The surface this nanobody covers is a patchwork of strands and loops, part greasy and part polar, on the cyanophage baseplate Pam3 plug gp18 domain-containing protein from Acetobacteraceae. All structures and binding changes here come from computer prediction rather than lab measurement.

Target: MIQIPLIPTPSQTMNVVLNQQSYRLDLYQRSTGLYLNLWRNSAMIVSGALCQNKNPIIHASYLGIGGDLLFIDTLGNDDPRYDGLGSRFILVFIAAGEKQ

Starting nanobody: QVQLQESGGGLVQAGDSLRLSCAASGRTSSNLVMGWFRQAPGKEREFVAASFQTGTPKDSVKGRFTISRNNAKNTVYLQMNSLKPEDTAVYYCVARDLDIVSGGNAKTRKPYWGQGTQVTVSS

The two are predicted to dock like this:
Amino acid sequence: MIQIPLIPTPSQTMNVVLNQQSYRLDLYQRSTGLYLNLWRNSAMIVSGALCQNKNPIIHASYLGIGGDLLFIDTLGNDDPRYDGLGSRFILVFIAAGEKQ
Amino acid sequence: QVQLQESGGGLVQAGDSLRLSCAASGRTSSNLVMGWFRQAPGKEREFVAASFQTGTPKDSVKGRFTISRNNAKNTVYLQMNSLKPEDTAVYYCVARDLDIVSGGNAKTRKPYWGQGTQVTVSS
Repeated sequence: MIQIPLIPTPSQTMNVVLNQQSYRLDLYQRSTGLYLNLWRNSAMIVSGALCQNKNPIIHASYLGIGGDLLFIDTLGNDDPRYDGLGSRFILVFIAAGEKQ
Repeated sequence: QVQLQESGGGLVQAGDSLRLSCAASGRTSSNLVMGWFRQAPGKEREFVAASFQTGTPKDSVKGRFTISRNNAKNTVYLQMNSLKPEDTAVYYCVARDLDIVSGGNAKTRKPYWGQGTQVTVSS
């Protein structure tokens, strides 16, 4: 399990290394929730996924990643919001076959 | 079971500082996430700060609040500087065992809540 460092801002973009491959990750806050894009090179493999507490983000959208991304509310049972990113709301990568 | 006891609240003037403490009893695991929420009169409870990992001060309200933790005492602190009347609220300590067990055996754990400590900032 790898925790992805986040900053509590309404919008951020970062490069992340997941299962030894590089991806670009966008997070952006809208009135309806926090949304995520994931890019492999120039291809968007996840587009505008609603981030939900304990709900895998990728599922079967891209099996080449070898795992999934998951938000965890460390202090409650709410979906993530930007102002708690990196502390209350953490983003983790769980490799396929790895137990959480 | 974890029980939480807040202390350090009170009446202060605008511009003053306060340090809230919250001691957890019954559990000493480093997997215990601790944090602070506050609720002003007539408003919804709002998140203030959390300490997910030991000794990591993080998350401040507009840069004025700092969270810290003493694992030997199982205690979390909220240092509040440059207090404003808008900071007037009941401040609640919250703690949760972060259960990382996956699969069909994963269990949802409820957060533990303190009774709250009143902070009043007069202008």

Numbering is sequential along each chain, with no antibody scheme. Swaps are always in the binder, and each mutant is compared with its parent, the best design so far.

With P57V and K107L, the binder is predicted to bind more strongly than the parent, so both carry forward. Neither old residue makes steady contact. In a shifted pose, CDR2's Val57 grazes target Asp83, while CDR3's Leu107 rests against target Lys54 and Ile72. Leucine plausibly suits those neighbours better than a positive charge does.

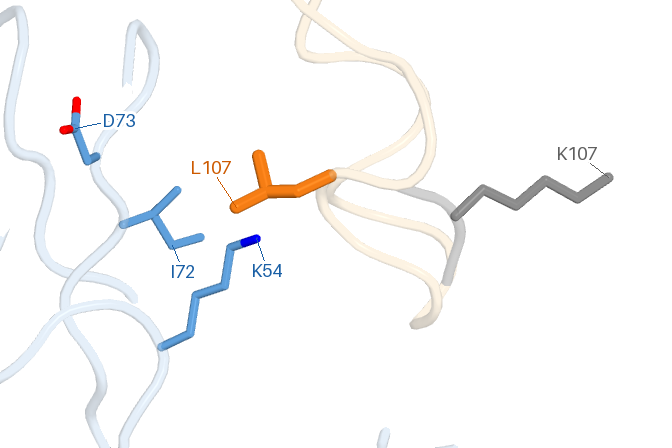
K107L near target Lys54, Ile72 and Asp73, with the old binder overlaid on the new pose (old side chain gray, new orange, target blue). In every panel, a dashed line is a polar contact in that particular model; a bond that most other predictions lack is treated as absent in the text.

Mutant V101S/L107F models as equivalent to the parent, which stays. CDR3 position 101 has no steady contact either way, and Phe107 keeps target Ile72 but loses Lys54. The larger ring seems to add little.

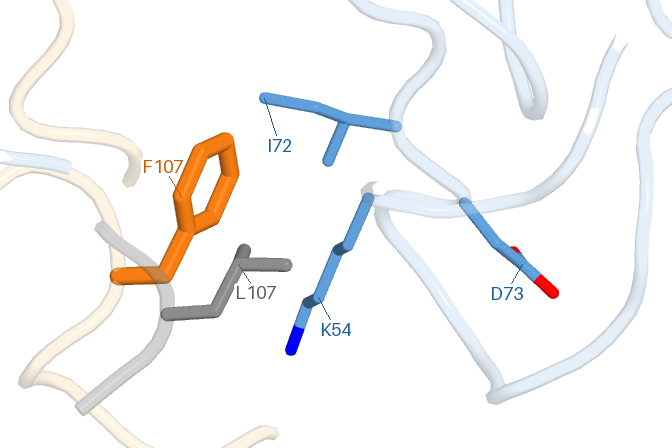
L107F beside target Lys54, Ile72 and Asp73.

For G104S/P111I, predicted affinity is higher, making this the new parent. Within CDR3, Ser104 brushes target Ile94 and Gln100, where glycine had no steady contact. Ile111 turns proline's glancing touch on target Leu75 into proper hydrophobic packing, the likelier source of the gain.

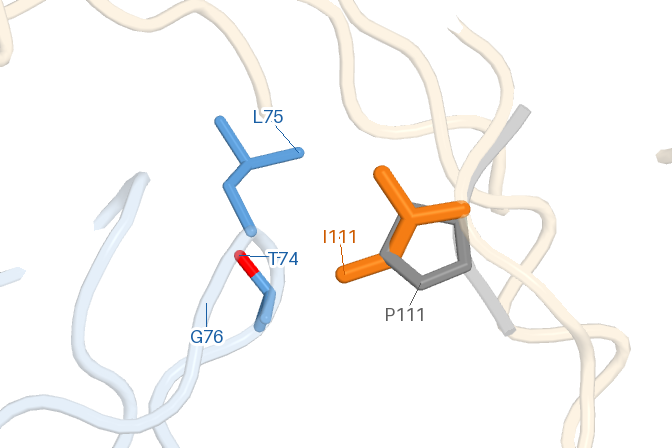
P111I beside target Thr74, Leu75 and Gly76.

Take Q53A with L107V, and the binder is expected to bind far more weakly. Alanine cannot make the hydrogen bond from CDR2's Gln53 to target Gln3, and the shorter Val107 loses target Ile72, only skimming Lys54. Either loss could be responsible.

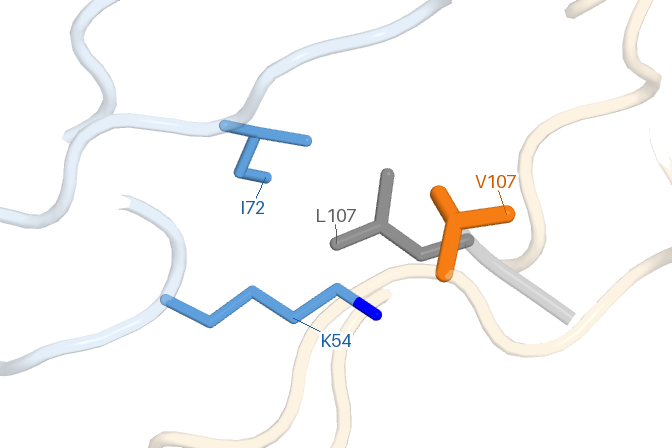
L107V beside target Lys54 and Ile72.

Mutant T54S/S102N comes out as the parent's equal in the prediction and is not kept. In CDR2, Ser54 still hydrogen-bonds to the backbone of target Gly86, though a backbone-to-backbone bond goes. In CDR3, Asn102 gives up only a faint touch on target Met1.

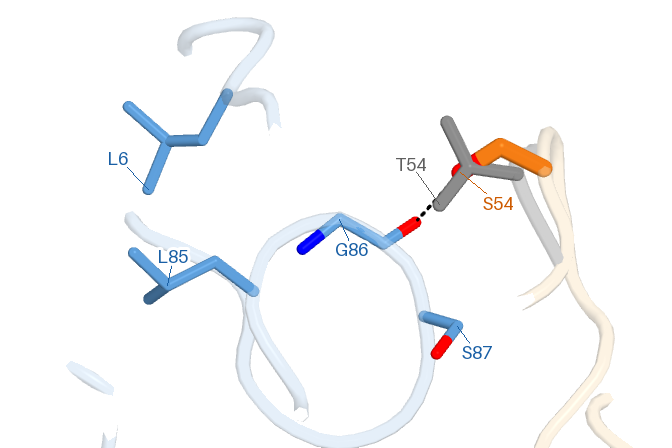
T54S beside target Leu85, Gly86 and Ser87.

The computed affinity of V33W/A95M is far lower. In the parent, CDR1's Val33 sits against target Thr74 and Leu75, and CDR3's Ala95 just reaches Leu75. The mutant cannot be placed reliably, so crowding by the bigger side chains is only a guess.

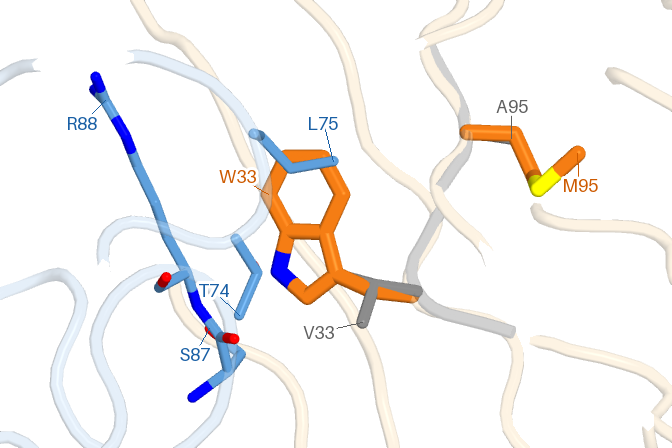
V33W and A95M overlaid on the earlier pose, near target Thr74, Leu75, Ser87 and Arg88.

With D59R and V101A, the binder is predicted to bind more weakly. CDR2's Asp59 hydrogen-bonds to target Tyr82 and, through its backbone, to Asp83. The long, positive arginine loses that grip and merely grazes target Pro8, Leu85 and Ser87. Ala101 sheds only a marginal touch on target Met1, so I suspect the arginine.

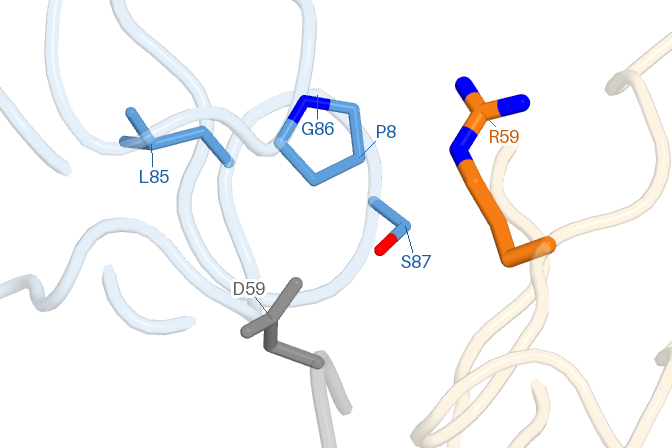
D59R near target Pro8, Leu85 and Ser87, with the old binder overlaid on the new pose.

Mutant I100L/A106I models as an improved binder and becomes the parent. In CDR3, Leu100 keeps isoleucine's contact with target Met1. Ile106 reaches target Met1 and Val92, where alanine made no steady contact, and covering that extra nonpolar surface probably helps.

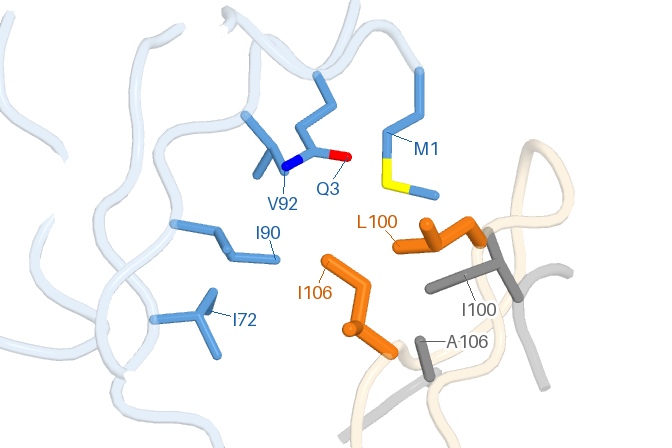
A106I and I100L beside target Met1, Ile72 and Val92.

For Q53L/V57R, predicted affinity is lower. Leu53 loses glutamine's hydrogen bonds to target Gln3 and the Gly86 backbone, while Arg57 trades a light touch on target Asp83 for one on Ile7. Like the alanine mutant, this suggests a polar job for position 53.

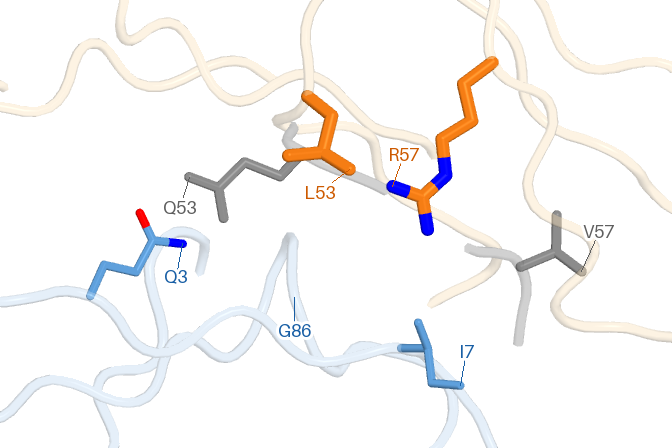
Q53L and V57R beside target Gln3, Ile7 and Gly86.

Combine G103P with I106R, and the binder is expected to bind more weakly. CDR3's Pro103 leans on target Glu98 but, lacking an amide hydrogen, loses glycine's backbone bond to it. Arg106 keeps target Met1 and loses Val92, and its charge probably suits that greasy spot poorly.

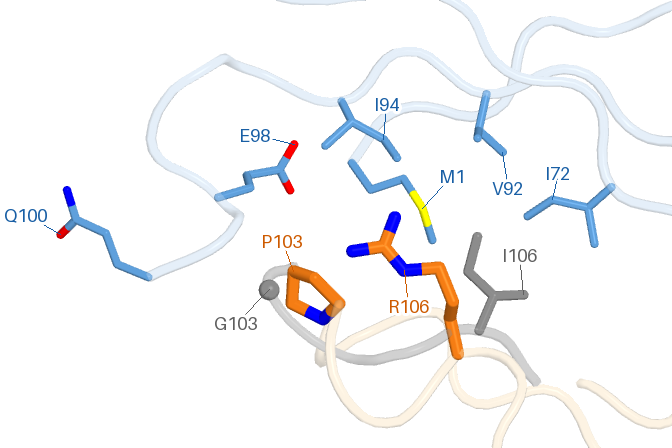
I106R and G103P beside target Met1, Val92 and Glu98.

Mutant F52V/S102K is a badly compromised binder in the prediction. CDR2's Phe52 lies against target Ser87 and Ile90, whereas valine only skims Gly86 and Ser87. Lys102 loses serine's hydrogen bond to target Glu98 despite the opposite charges. The binder's Gln53 also lets go of target Gln3, so the ring may help seat CDR2.

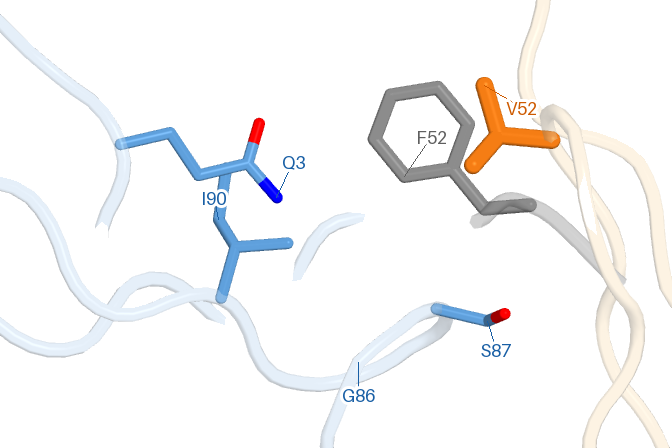
F52V beside target Gly86, Ser87 and Ile90.

The computed affinity of A50V/L98P is far lower. In the parent, CDR2's Ala50 nestles against target Ser87 and Arg88, and CDR3's Leu98 meets target Thr74. No trustworthy arrangement emerges for the mutant. Valine may crowd its site, or proline may distort the loop.

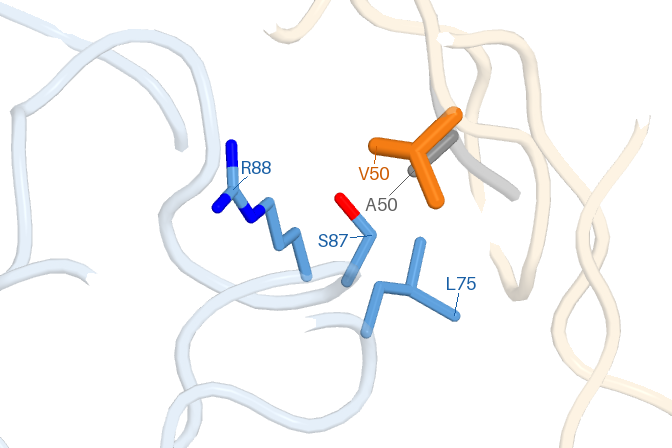
A50V beside target Leu75, Ser87 and Arg88.

With T56V and I111M, the binder is predicted to bind more weakly. CDR2's Val56 keeps target Pro8 and Gly84 but loses threonine's hydrogen bonds to Ser87 and the Asp83 backbone. Met111 still meets target Leu75, though perhaps less snugly than isoleucine.

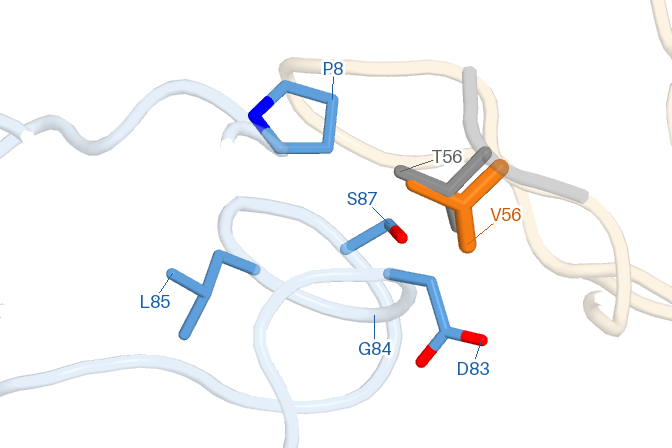
T56V beside target Pro8, Asp83, Gly84 and Ser87.

Mutant T56A/G103D models as equivalent to the parent, which stays. Ala56 loses the same hydrogen bonds as valine, and Asp103 replaces a backbone bond to target Glu98 with a nearby like charge. The contacts don't explain the tie, but it argues against Thr56's hydroxyl being essential.

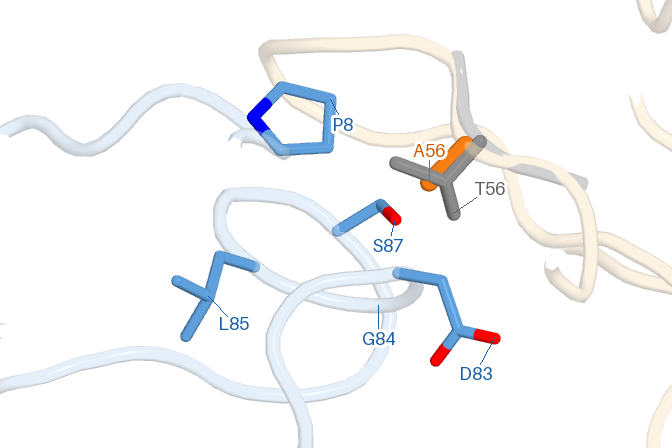
T56A beside target Pro8, Asp83, Gly84 and Ser87.

For A50H/Q53H, predicted affinity is far lower. His53 keeps a hydrogen bond to target Gln3 but loses the backbone bond to Gly86. His50 leaves target Arg88 for Thr74, Leu75 and the Ser87 backbone. The pose shifts, pulling binder Val33 off target Thr74 and binder Phe52 off target Ser87. As with valine, position 50 may lack room.

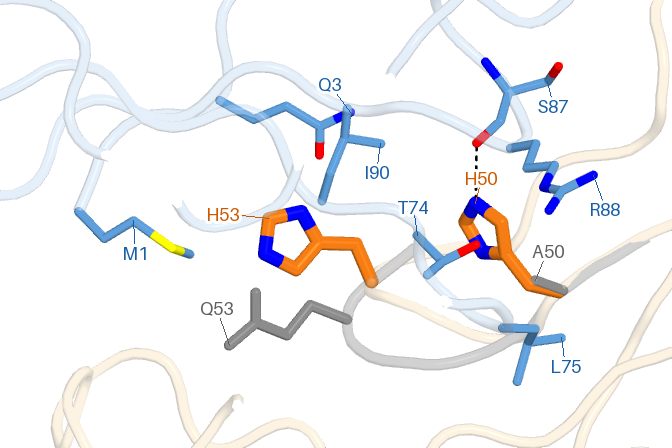
A50H and Q53H near target Gln3, Thr74, Leu75 and Ser87, with the old binder overlaid on the new pose.

Pair T54G with G103V, and the binder is expected to bind more strongly, so both are kept. Gly54 gives up threonine's contacts with target Pro8, Leu85 and Gly86, leaving a backbone bond to Ser87. Val103 exchanges the bond to target Glu98 for packing against Leu70, Ile72 and Ile94. That hydrophobic cluster plausibly outweighs the losses.

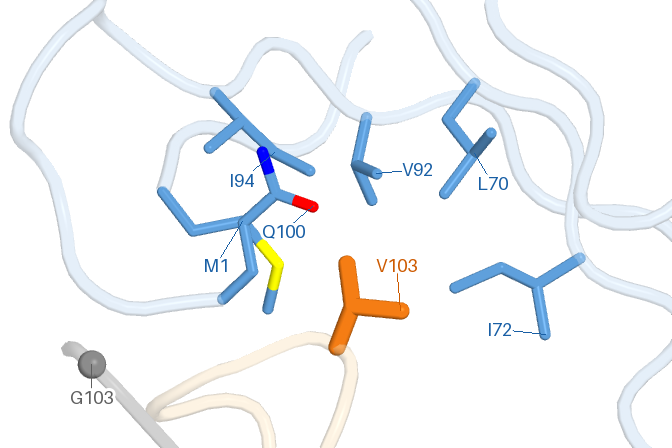
G103V near target Leu70, Ile72 and Ile94, with the old binder overlaid on the new pose.

Mutant S51N/I111V models as a severely compromised binder. CDR2's Asn51 loses serine's light touch on target Ser87, Val111 still meets target Leu75, and binder Val103 slips off target Leu70. These modest changes don't explain so large a drop.

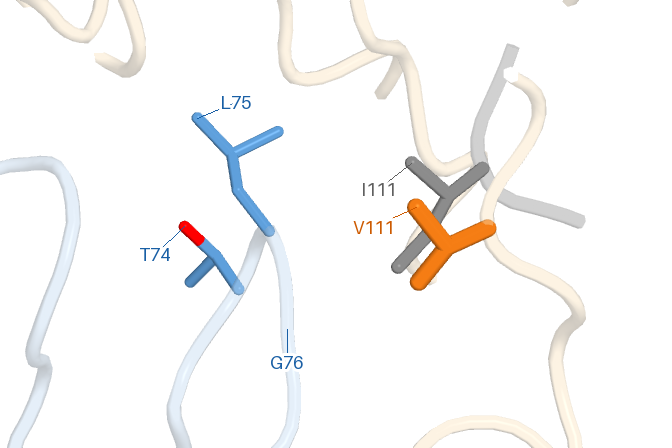
I111V beside target Thr74, Leu75 and Gly76.

The best design overall is the T54G/G103V mutant, which also carries P57V, I100L, G104S, A106I, K107L and P111I. Its predicted binding is far better than the start's, with a confidently modelled interface.

Final nanobody: QVQLQESGGGLVQAGDSLRLSCAASGRTSSNLVMGWFRQAPGKEREFVAASFQGGTVKDSVKGRFTISRNNAKNTVYLQMNSLKPEDTAVYYCVARDLDLVSVSNILTRKIYWGQGTQVTVSS

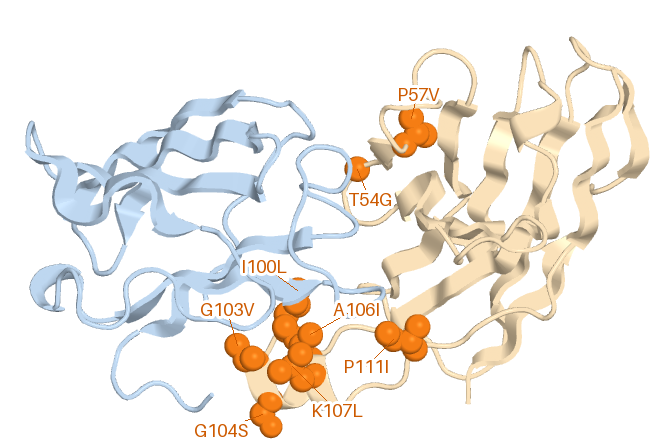
The final complex, with the target pale blue, the binder pale orange and the changed side chains as orange spheres.

So what does this target want? Since the swaps come in pairs, credit to any one is an inference, but the predictions favor aliphatic side chains in CDR3. That means Val103 against target Leu70, Ile72 and Ile94, Leu100 and Ile106 around target Met1, and leucine (or phenylalanine) at 107 near target Lys54 and Ile72. Target Thr74 and Leu75 form another anchor, covered by binder Val33, Phe37, Val94, Arg96, Leu98 and Ile111.

In CDR2, the predictions favor a small Ala50 against target Ser87 and Arg88, an aromatic Phe52 against target Ile90, and hydrogen bonds from Gln53 to target Gln3 and from Asp59 to target Tyr82. Positions 54 and 56 tolerate smaller residues. They disfavor extra bulk at binder positions 33, 50 and 95, shorter side chains at 52, 107 and 111, nonpolar residues at 53, proline at 98 or 103, and arginine at 59 or 106.